Scientist: This site on the ribosome-associated translation inhibitor RaiA, from the Bacteroidota/Chlorobiota group, asks a nanobody to satisfy a strand's backbone hydrogen bonds amid charged and hydrophobic side chains.

Target: MQTKITFRHLKSRQDLQEAALDAIKKFERFSDLISSASVEFTADSKNKVQFTLVVNGDTLIVEESSEDFLKSLRGATDKMVRQLKKHKAKLIERN

Starting nanobody: QVQLVESGGGLVQAGGSLRLSCAASGSKVRYNNMGWYRQAPGKERELVAAILSSGSTNYADSVKGRFTISRDNAKNTVYLQMNSLKPEDTAVYYCNFERNLPSEGDLVLEFYWGKGTPVTVSS

Structure prediction before any mutation:
């Protein structure tokens, strides 16, 4: 799948990019219909991580903010896994 | 939106050659930094070769003299010519597109990754 990693208001960090790629690989364990994945790291008053996935034509968005990007990434990852499970359940019901 | 399509991977015997292609859309390869990365199972993704907007190239030590990165601005495509392939070169190869979007006081760095193209080098 296509992957986009954005660093807003901070320089790129290889540890964050690697952790994001690992999280996106984890998402593929929950859905084979992901056509694209995007993660944005934003340094404002807090450290925000936002995931945007396109799954079977639907857009799923989650975000988490905290004092630490890796903590935010873990929280956003957990939120997206829950959204992917919910989305798969809805897709099965339509069929 | 920048999209990257890698192709040219496959199974090849040691000593053989492959040419990987990365066709880009949504932005010009001429004005941006491009690269090839690879990831073997259980390992981190590592830089293999990069071509900067200036035309300058950079290579991992493990591939110097065997691999050549180039671009075709008219086709908006970046290539990786891989010669003298070794079993250690077995990995999924990913195209990377780096776009720097500086604006007044706003730093935005974007990294685009393709799906990858698998390369297997048999002994």
């Amino acid at each position: 799948m296509q992957t986009k990693i954005t660093f807003r208001h901070l320089k790129s960090r290889q540890d964050l990019q690697e952790a994001a790629l690992d999280a996106i690989k984890k998402f593929e364990r929950f859905s084979d219909l992901i056509s694209s994945a995007s993660v944005e790291f934003t340094a404002d008053s807090k450290n925000k991580v936002q995931f945007t996935l396109v799954v079977n034509g639907d857009t799923l968005i989650v975000e988490e903010s905290s004092e630490d990007f890796l903590k935010s990434l873990r929280g956003a990852t957990d939120k997206m896994v829950r959204q992917l499970k919910k989305h798969k359940a809805k897709l099965i019901e339509r069929n | 939106q920048v999209q990257l399509v890698e192709s040219g991977g496959g199974l090849v015997q040691a000593g053989g050659s492959l040419r990987l292609s990365c066709a880009a859309s949504g932005s010009k390869v001429r004005y941006n930094n491009m690269g090839w990365y690879r990831q073997a199972p259980g390992k981190e993704r590592e830089l293999v070769a990069a071509i900067l907007s200036s035309g300058s190239t950079n290579y991992a030590d493990s591939v110097k003299g065997r691999f050549t990165i180039s671009r075709d601005n008219a086709k908006n495509t970046v290539y990786l010519q891989m010669n003298s392939l070794k079993p250690e070169d077995t990995a999924v190869y990913y195209c990377n597109f780096e776009r720097n979007l500086p604006s007044e006081g706003d730093l935005v760095l974007e990294f685009y990754w393709g799906k990858g193209t698998p390369v297997t080098v048999s002994s």

Colleague: Every structure and shift in binding here is a computer's prediction, with nothing measured. Numbering is sequential along each chain.

Scientist: In the binder's CDR3 loop, E110 forms a salt bridge with target K4, and F111 rests against target F7, S12 and Q17. What do E to T at position 110 and F to L at position 111 do?

Colleague: Computed binding goes down. T110 hydrogen-bonds to target T6 but loses the bridge, and L111 packs against F7 alone. Either loss could matter. The start remains the parent, the best design so far.

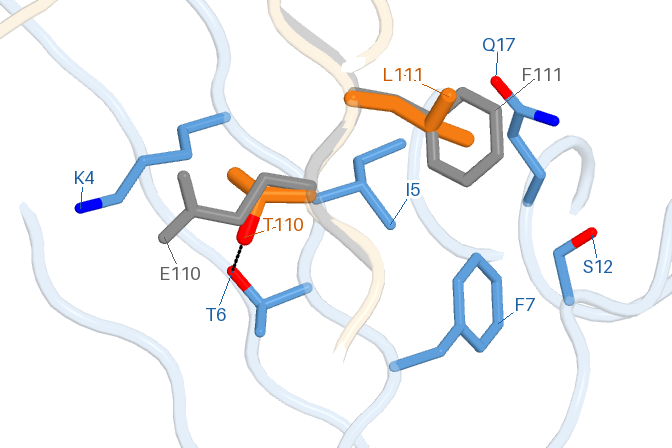
Changes E to T at 110 and F to L at 111 near target K4 and F7, with old side chains gray, new ones orange and the target blue. Only one of the repeated predictions is pictured each time, with dashes for its possible hydrogen bonds; the text goes by what most predictions agree on, which may be fewer bonds.

Scientist: Next come V to L at position 108, L to G at 109, F to Y at 111 and Y to I at 112. The originals touch target R8, K11, F7 and K4, respectively.

Colleague: This scores far below the parent, with no reliable placement. Glycine may loosen the binder's strand, though no change is isolated.

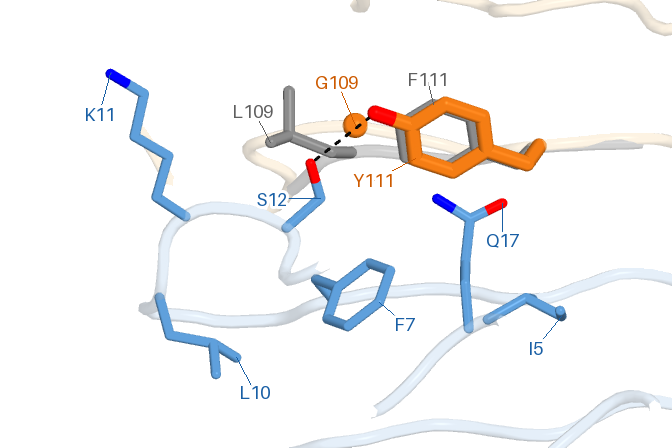
Changes F to Y at 111 and L to G at 109 near target F7 and S12.

Scientist: And L to I at position 107, L to V at 109, E to G at 110 and Y to F at 112? Both leucines contact target K11, the others K4.

Colleague: The calculation strongly disfavors them and leaves the arrangement uncertain. Removing both polar partners of K4 may contribute.

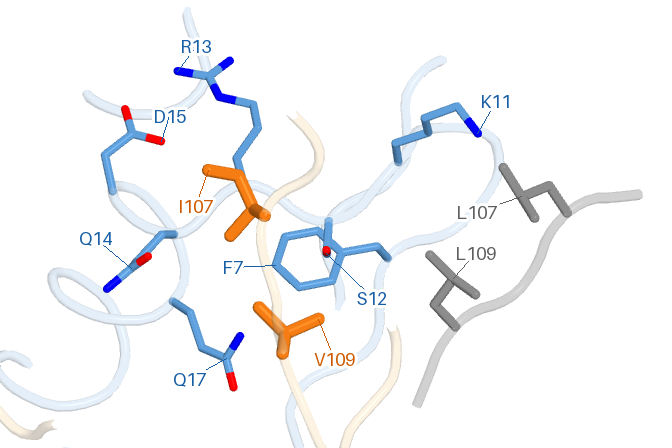
Changes L to V at 109 and L to I at 107, overlaid on the parent's pose near target K11 and S12.

Scientist: Binder V108 touches target R8, and L109 lies against K11 and S12. What about V to T at position 108 and L to Q at 109?

Colleague: Computed binding goes up, making this the parent. T108 still touches R8. Q109 keeps the backbone bond to target F7 and adds a hydrogen bond to S12's backbone, while binder V2 gains one to target Q2. These added bonds plausibly help.

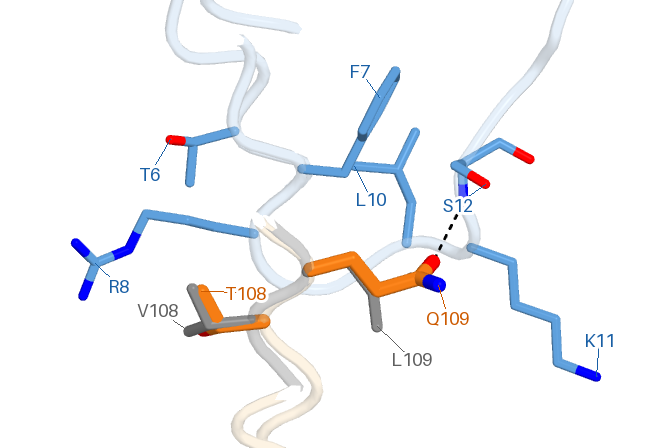
Changes L to Q at 109 and V to T at 108 near target R8 and S12.

Scientist: Now take D to T at position 106, L to H at 107, T to E at 108 and Y to E at 112, where the parent meets target H9, L10, R8 and K4.

Colleague: Computed binding drops sharply. Acids near R8 and K4 look complementary, but no dependable structure emerges to explain the result.

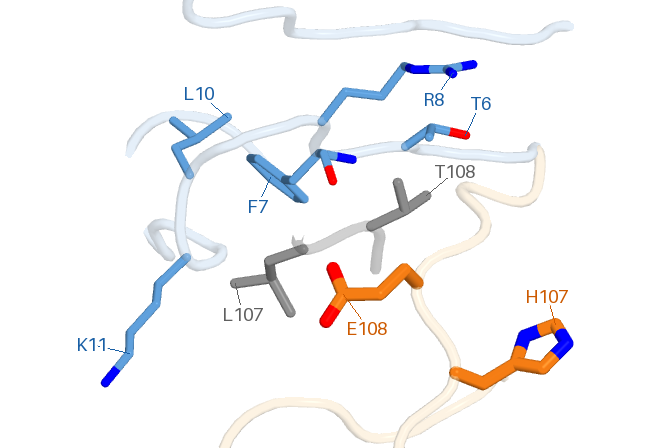
Changes L to H at 107 and T to E at 108, overlaid on the parent's pose near target R8 and L10.

Scientist: What about L to F at position 107, E to L at 110, F to R at 111 and Y to F at 112? Their target contacts include L10, K4 and F7.

Colleague: They score far below the parent, and the pose is unresolved. Arginine probably suits the hydrophobic surface of F7 poorly.

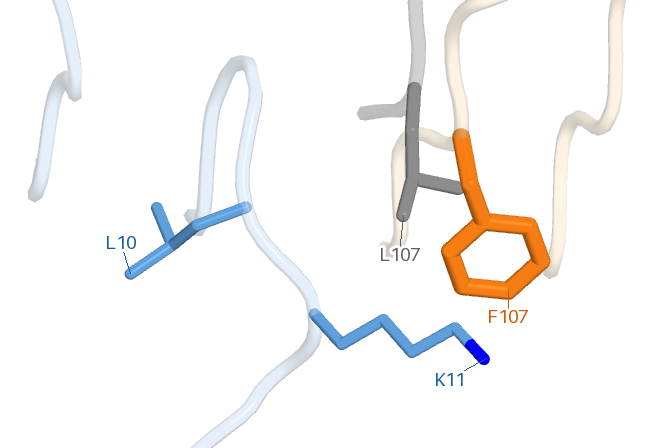
Change L to F at 107, overlaid on the parent's pose near target L10 and K11.

Scientist: At those same contacts, what of L to I at position 107, E to I at 110, F to R at 111 and Y to M at 112?

Colleague: This set is also heavily disfavored, with no trustworthy placement. Both trials remove the ring at 111 and the acid beside K4, possibly a shared cause.

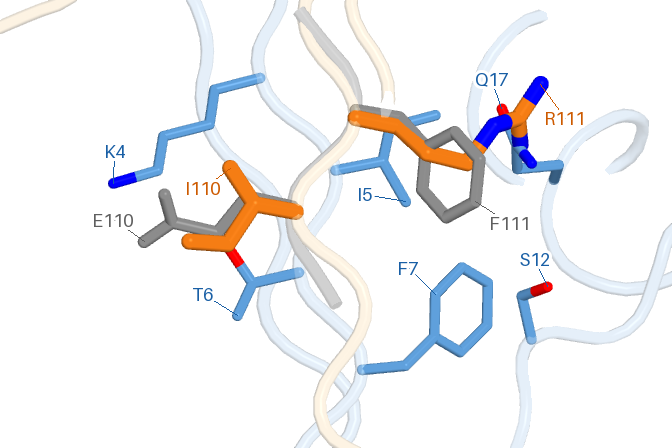
Changes F to R at 111 and E to I at 110, overlaid on the parent's pose near target K4 and F7.

Scientist: Next are K to P at position 28 in CDR1, L to S at 101, P to Y at 102 and L to D at 107. Only L107 has steady target contacts, with H9, L10 and K11.

Colleague: The calculation favors this set, and all four carry forward. D107 gives up the packing but keeps the backbone bond to H9, and the other three still lack steady contact. Binder D106 regains a salt bridge to target R8 that it had at the start. A more acidic loop may suit this basic stretch, but no single change can take credit.

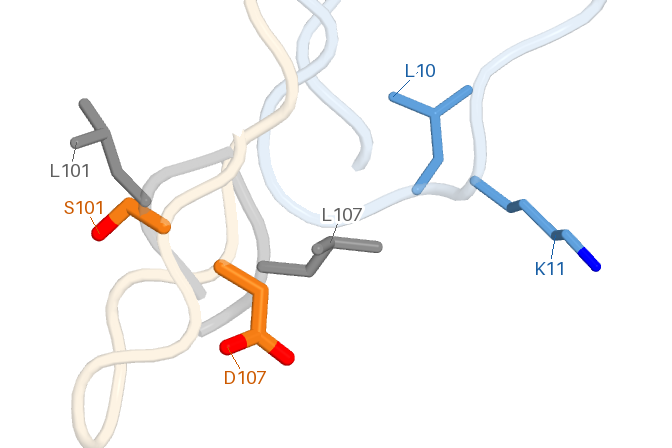
Changes L to D at 107 and L to S at 101, with target L10 and K11.

Scientist: Then D to Y at position 106, E to M at 110, F to Y at 111 and Y to S at 112? These residues engage target R8, K4 and F7.

Colleague: Computed binding falls steeply, leaving no clear pose. Removing both salt-bridging acids is one possible reason.

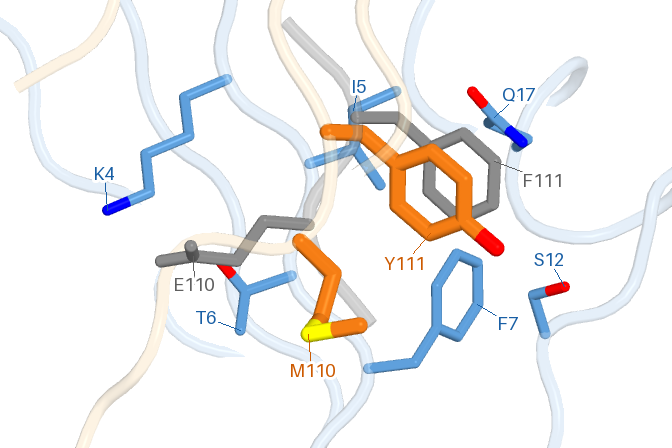
Changes F to Y at 111 and E to M at 110, overlaid on the parent's pose near target K4 and F7.

Scientist: Consider D to S at position 106, D to Y at 107, Q to S at 109 and F to Y at 111. The first bridges to target R8; the rest pair with the backbone of H9, F7 and I5.

Colleague: That scores far below the parent. The binder's strand slips two residues: Y107 pairs with F7, S109 with I5, and Y111 with target T3, taking binder W113's place. This alignment presumably fits less well.

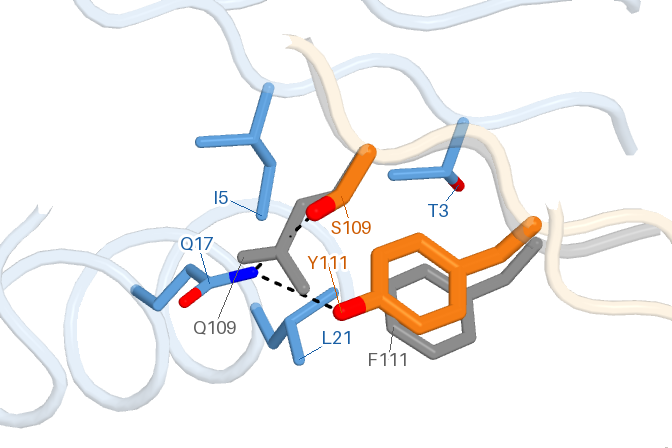
Changes F to Y at 111 and Q to S at 109 near target T3, I5 and Q17, with the parent overlaid on the new pose.

Scientist: How about G to A at position 105, Q to A at 109, F to V at 111 and Y to L at 112? G105 grazes target H9; the others contact S12, F7 and K4.

Colleague: Computed binding goes down a long way. Backbone pairing survives at 109 and 111, but the hydrogen bonds to S12 and K4 vanish, V111 misses F7, and binder W113 loses some packing. Pairing alone seems insufficient.

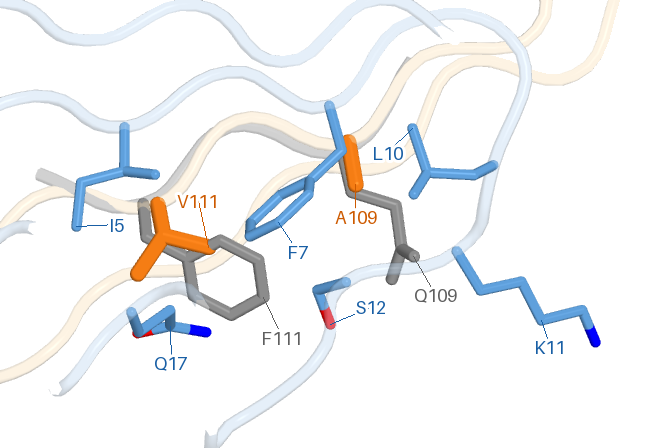
Changes F to V at 111 and Q to A at 109 near target F7, S12 and Q17.

Scientist: And N to G at position 96, D to E at 106, E to W at 110 and Y to S at 112? N96 brushes target Q17, D106 bridges to R8, and the others hold K4.

Colleague: They are strongly disfavored, with the geometry uncertain. Losing both partners of K4 may again contribute.

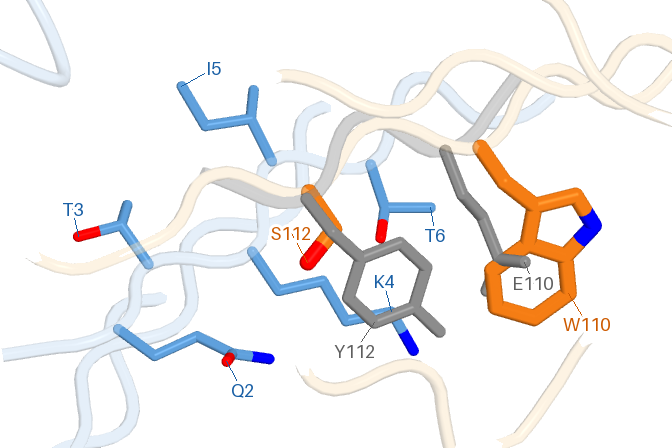
Changes E to W at 110 and Y to S at 112, overlaid on the parent's pose near target K4.

Scientist: What about just E to M at position 110 and F to H at 111, beside target K4 and F7?

Colleague: The pair scores far below the parent and cannot be placed reliably. Methionine lacks the charge, and histidine is smaller and more polar than phenylalanine; either could be responsible.

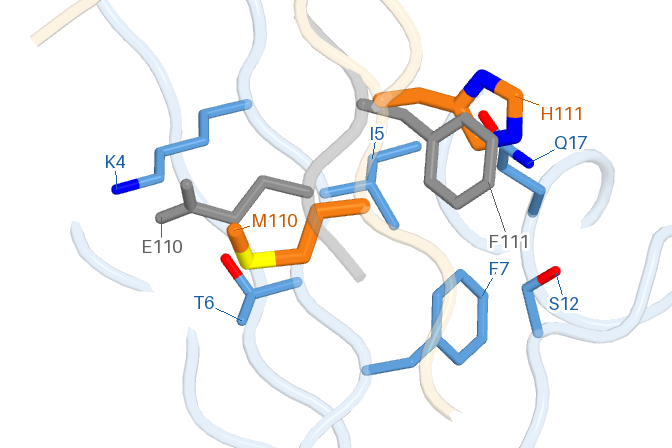
Changes F to H at 111 and E to M at 110, overlaid on the parent's pose near target K4 and F7.

Scientist: What of N to T at position 96, D to S at 106, T to I at 108 and Q to V at 109? N96 grazes target Q17, the next two meet R8, and Q109 bonds to S12.

Colleague: Computed binding is about level, so the parent stays. S106 now touches target H9, I108 still meets R8, and V109 keeps its backbone pairing. The R8 bridge and S12 bonds are lost, perhaps offset by new salt bridges from binder R45 to target E18 and D22.

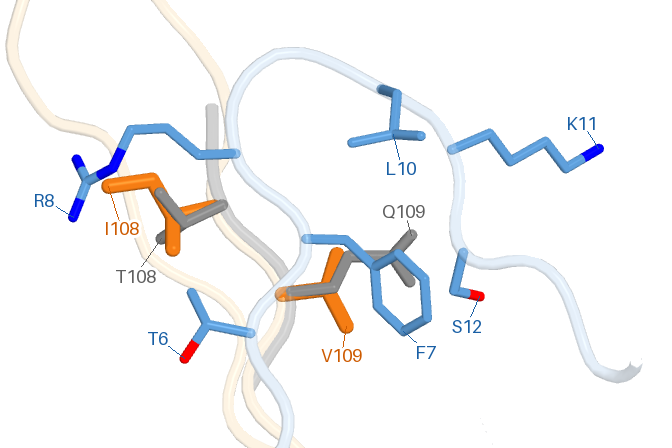
Changes Q to V at 109 and T to I at 108 near target R8 and S12.

Scientist: Take D to N at position 107, T to W at 108, E to S at 110 and F to S at 111, which contact target H9, R8, K4 and F7.

Colleague: Computed binding plunges, and no convincing complex emerges. The small, uncharged serines probably cannot replace the salt bridge and ring packing.

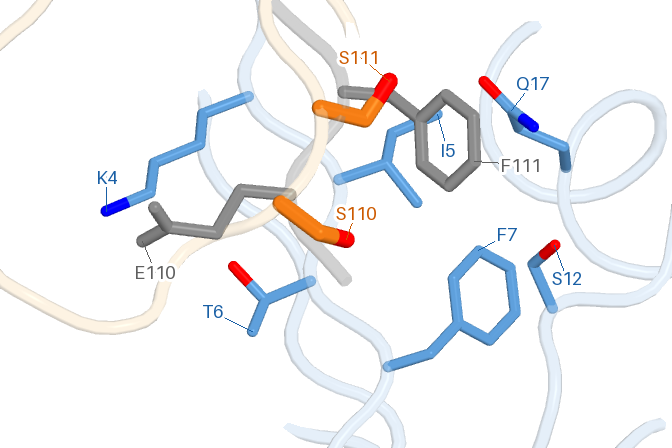
Changes F to S at 111 and E to S at 110, overlaid on the parent's pose near target K4 and F7.

Scientist: And N to Q at position 96, D to S at 106, D to T at 107 and E to I at 110, beside target Q17, R8, H9 and K4?

Colleague: This scores below the parent. S106 and T107 hydrogen-bond to H9, and I110 lies against target K4 and T6. Both salt bridges disappear, as does binder Y112's hydrogen bond to K4, and packing apparently does not compensate.

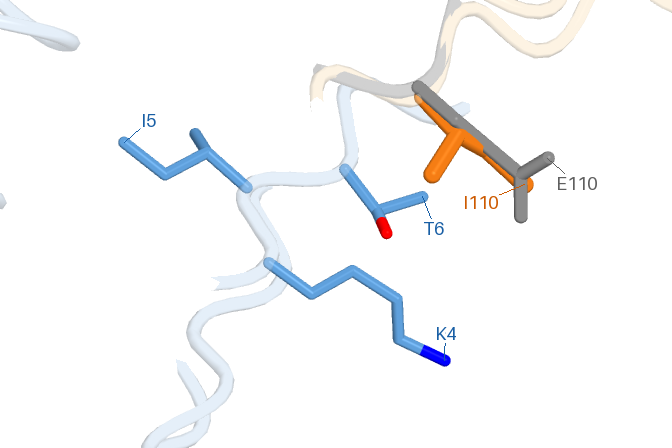
Change E to I at 110 near target K4 and T6.

Scientist: Binder D107 pairs with target H9's backbone, and T108 touches R8. What about D to Y at position 107 and T to I at 108?

Colleague: The calculation finds little difference, and the parent is kept. Both contacts persist, suggesting that neither the charge at 107 nor the hydroxyl at 108 is essential.

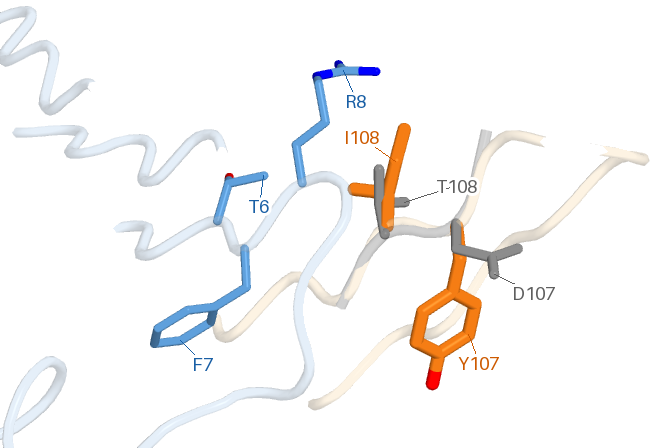
Changes D to Y at 107 and T to I at 108 near target T6, F7 and R8.

Scientist: Which design comes out best overall?

Colleague: The one carrying P28, S101, Y102, D107, T108 and Q109. It scores far above the start, with moderate confidence in its predicted interface.

Final nanobody: QVQLVESGGGLVQAGGSLRLSCAASGSPVRYNNMGWYRQAPGKERELVAAILSSGSTNYADSVKGRFTISRDNAKNTVYLQMNSLKPEDTAVYYCNFERNSYSEGDDTQEFYWGKGTPVTVSS

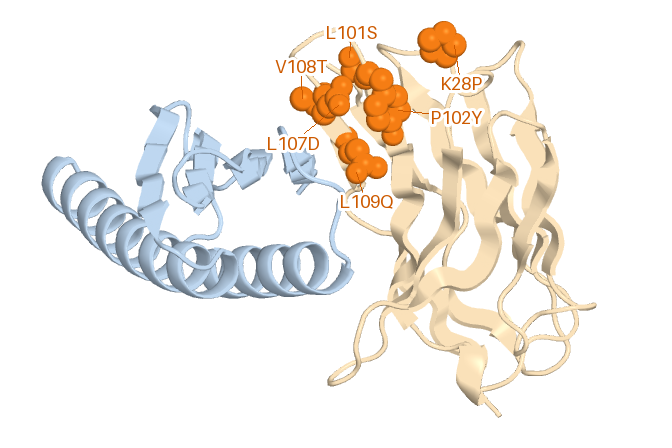
The whole final complex, with the target pale blue, the binder pale orange and side chains that differ from the start as orange spheres.

Scientist: So what does this target want from a binder?

Colleague: The predictions favor a strand whose positions 107, 109, 111 and 113 pair with the backbone of target H9, F7, I5 and T3. They favor phenylalanine at 111 against target F7, with glutamate at 110 and tyrosine at 112 holding target K4. Binder W113, never varied, covers target I5 and L21. Glutamine at 109 and aspartate at 106 offer polar contacts to target S12 and R8, though both appear replaceable, and 107 and 108 accept some polar and hydrophobic alternatives. Avoid shifting the strand or disturbing 110 to 112: every trial altering those positions lowers computed binding, although none changes one residue alone.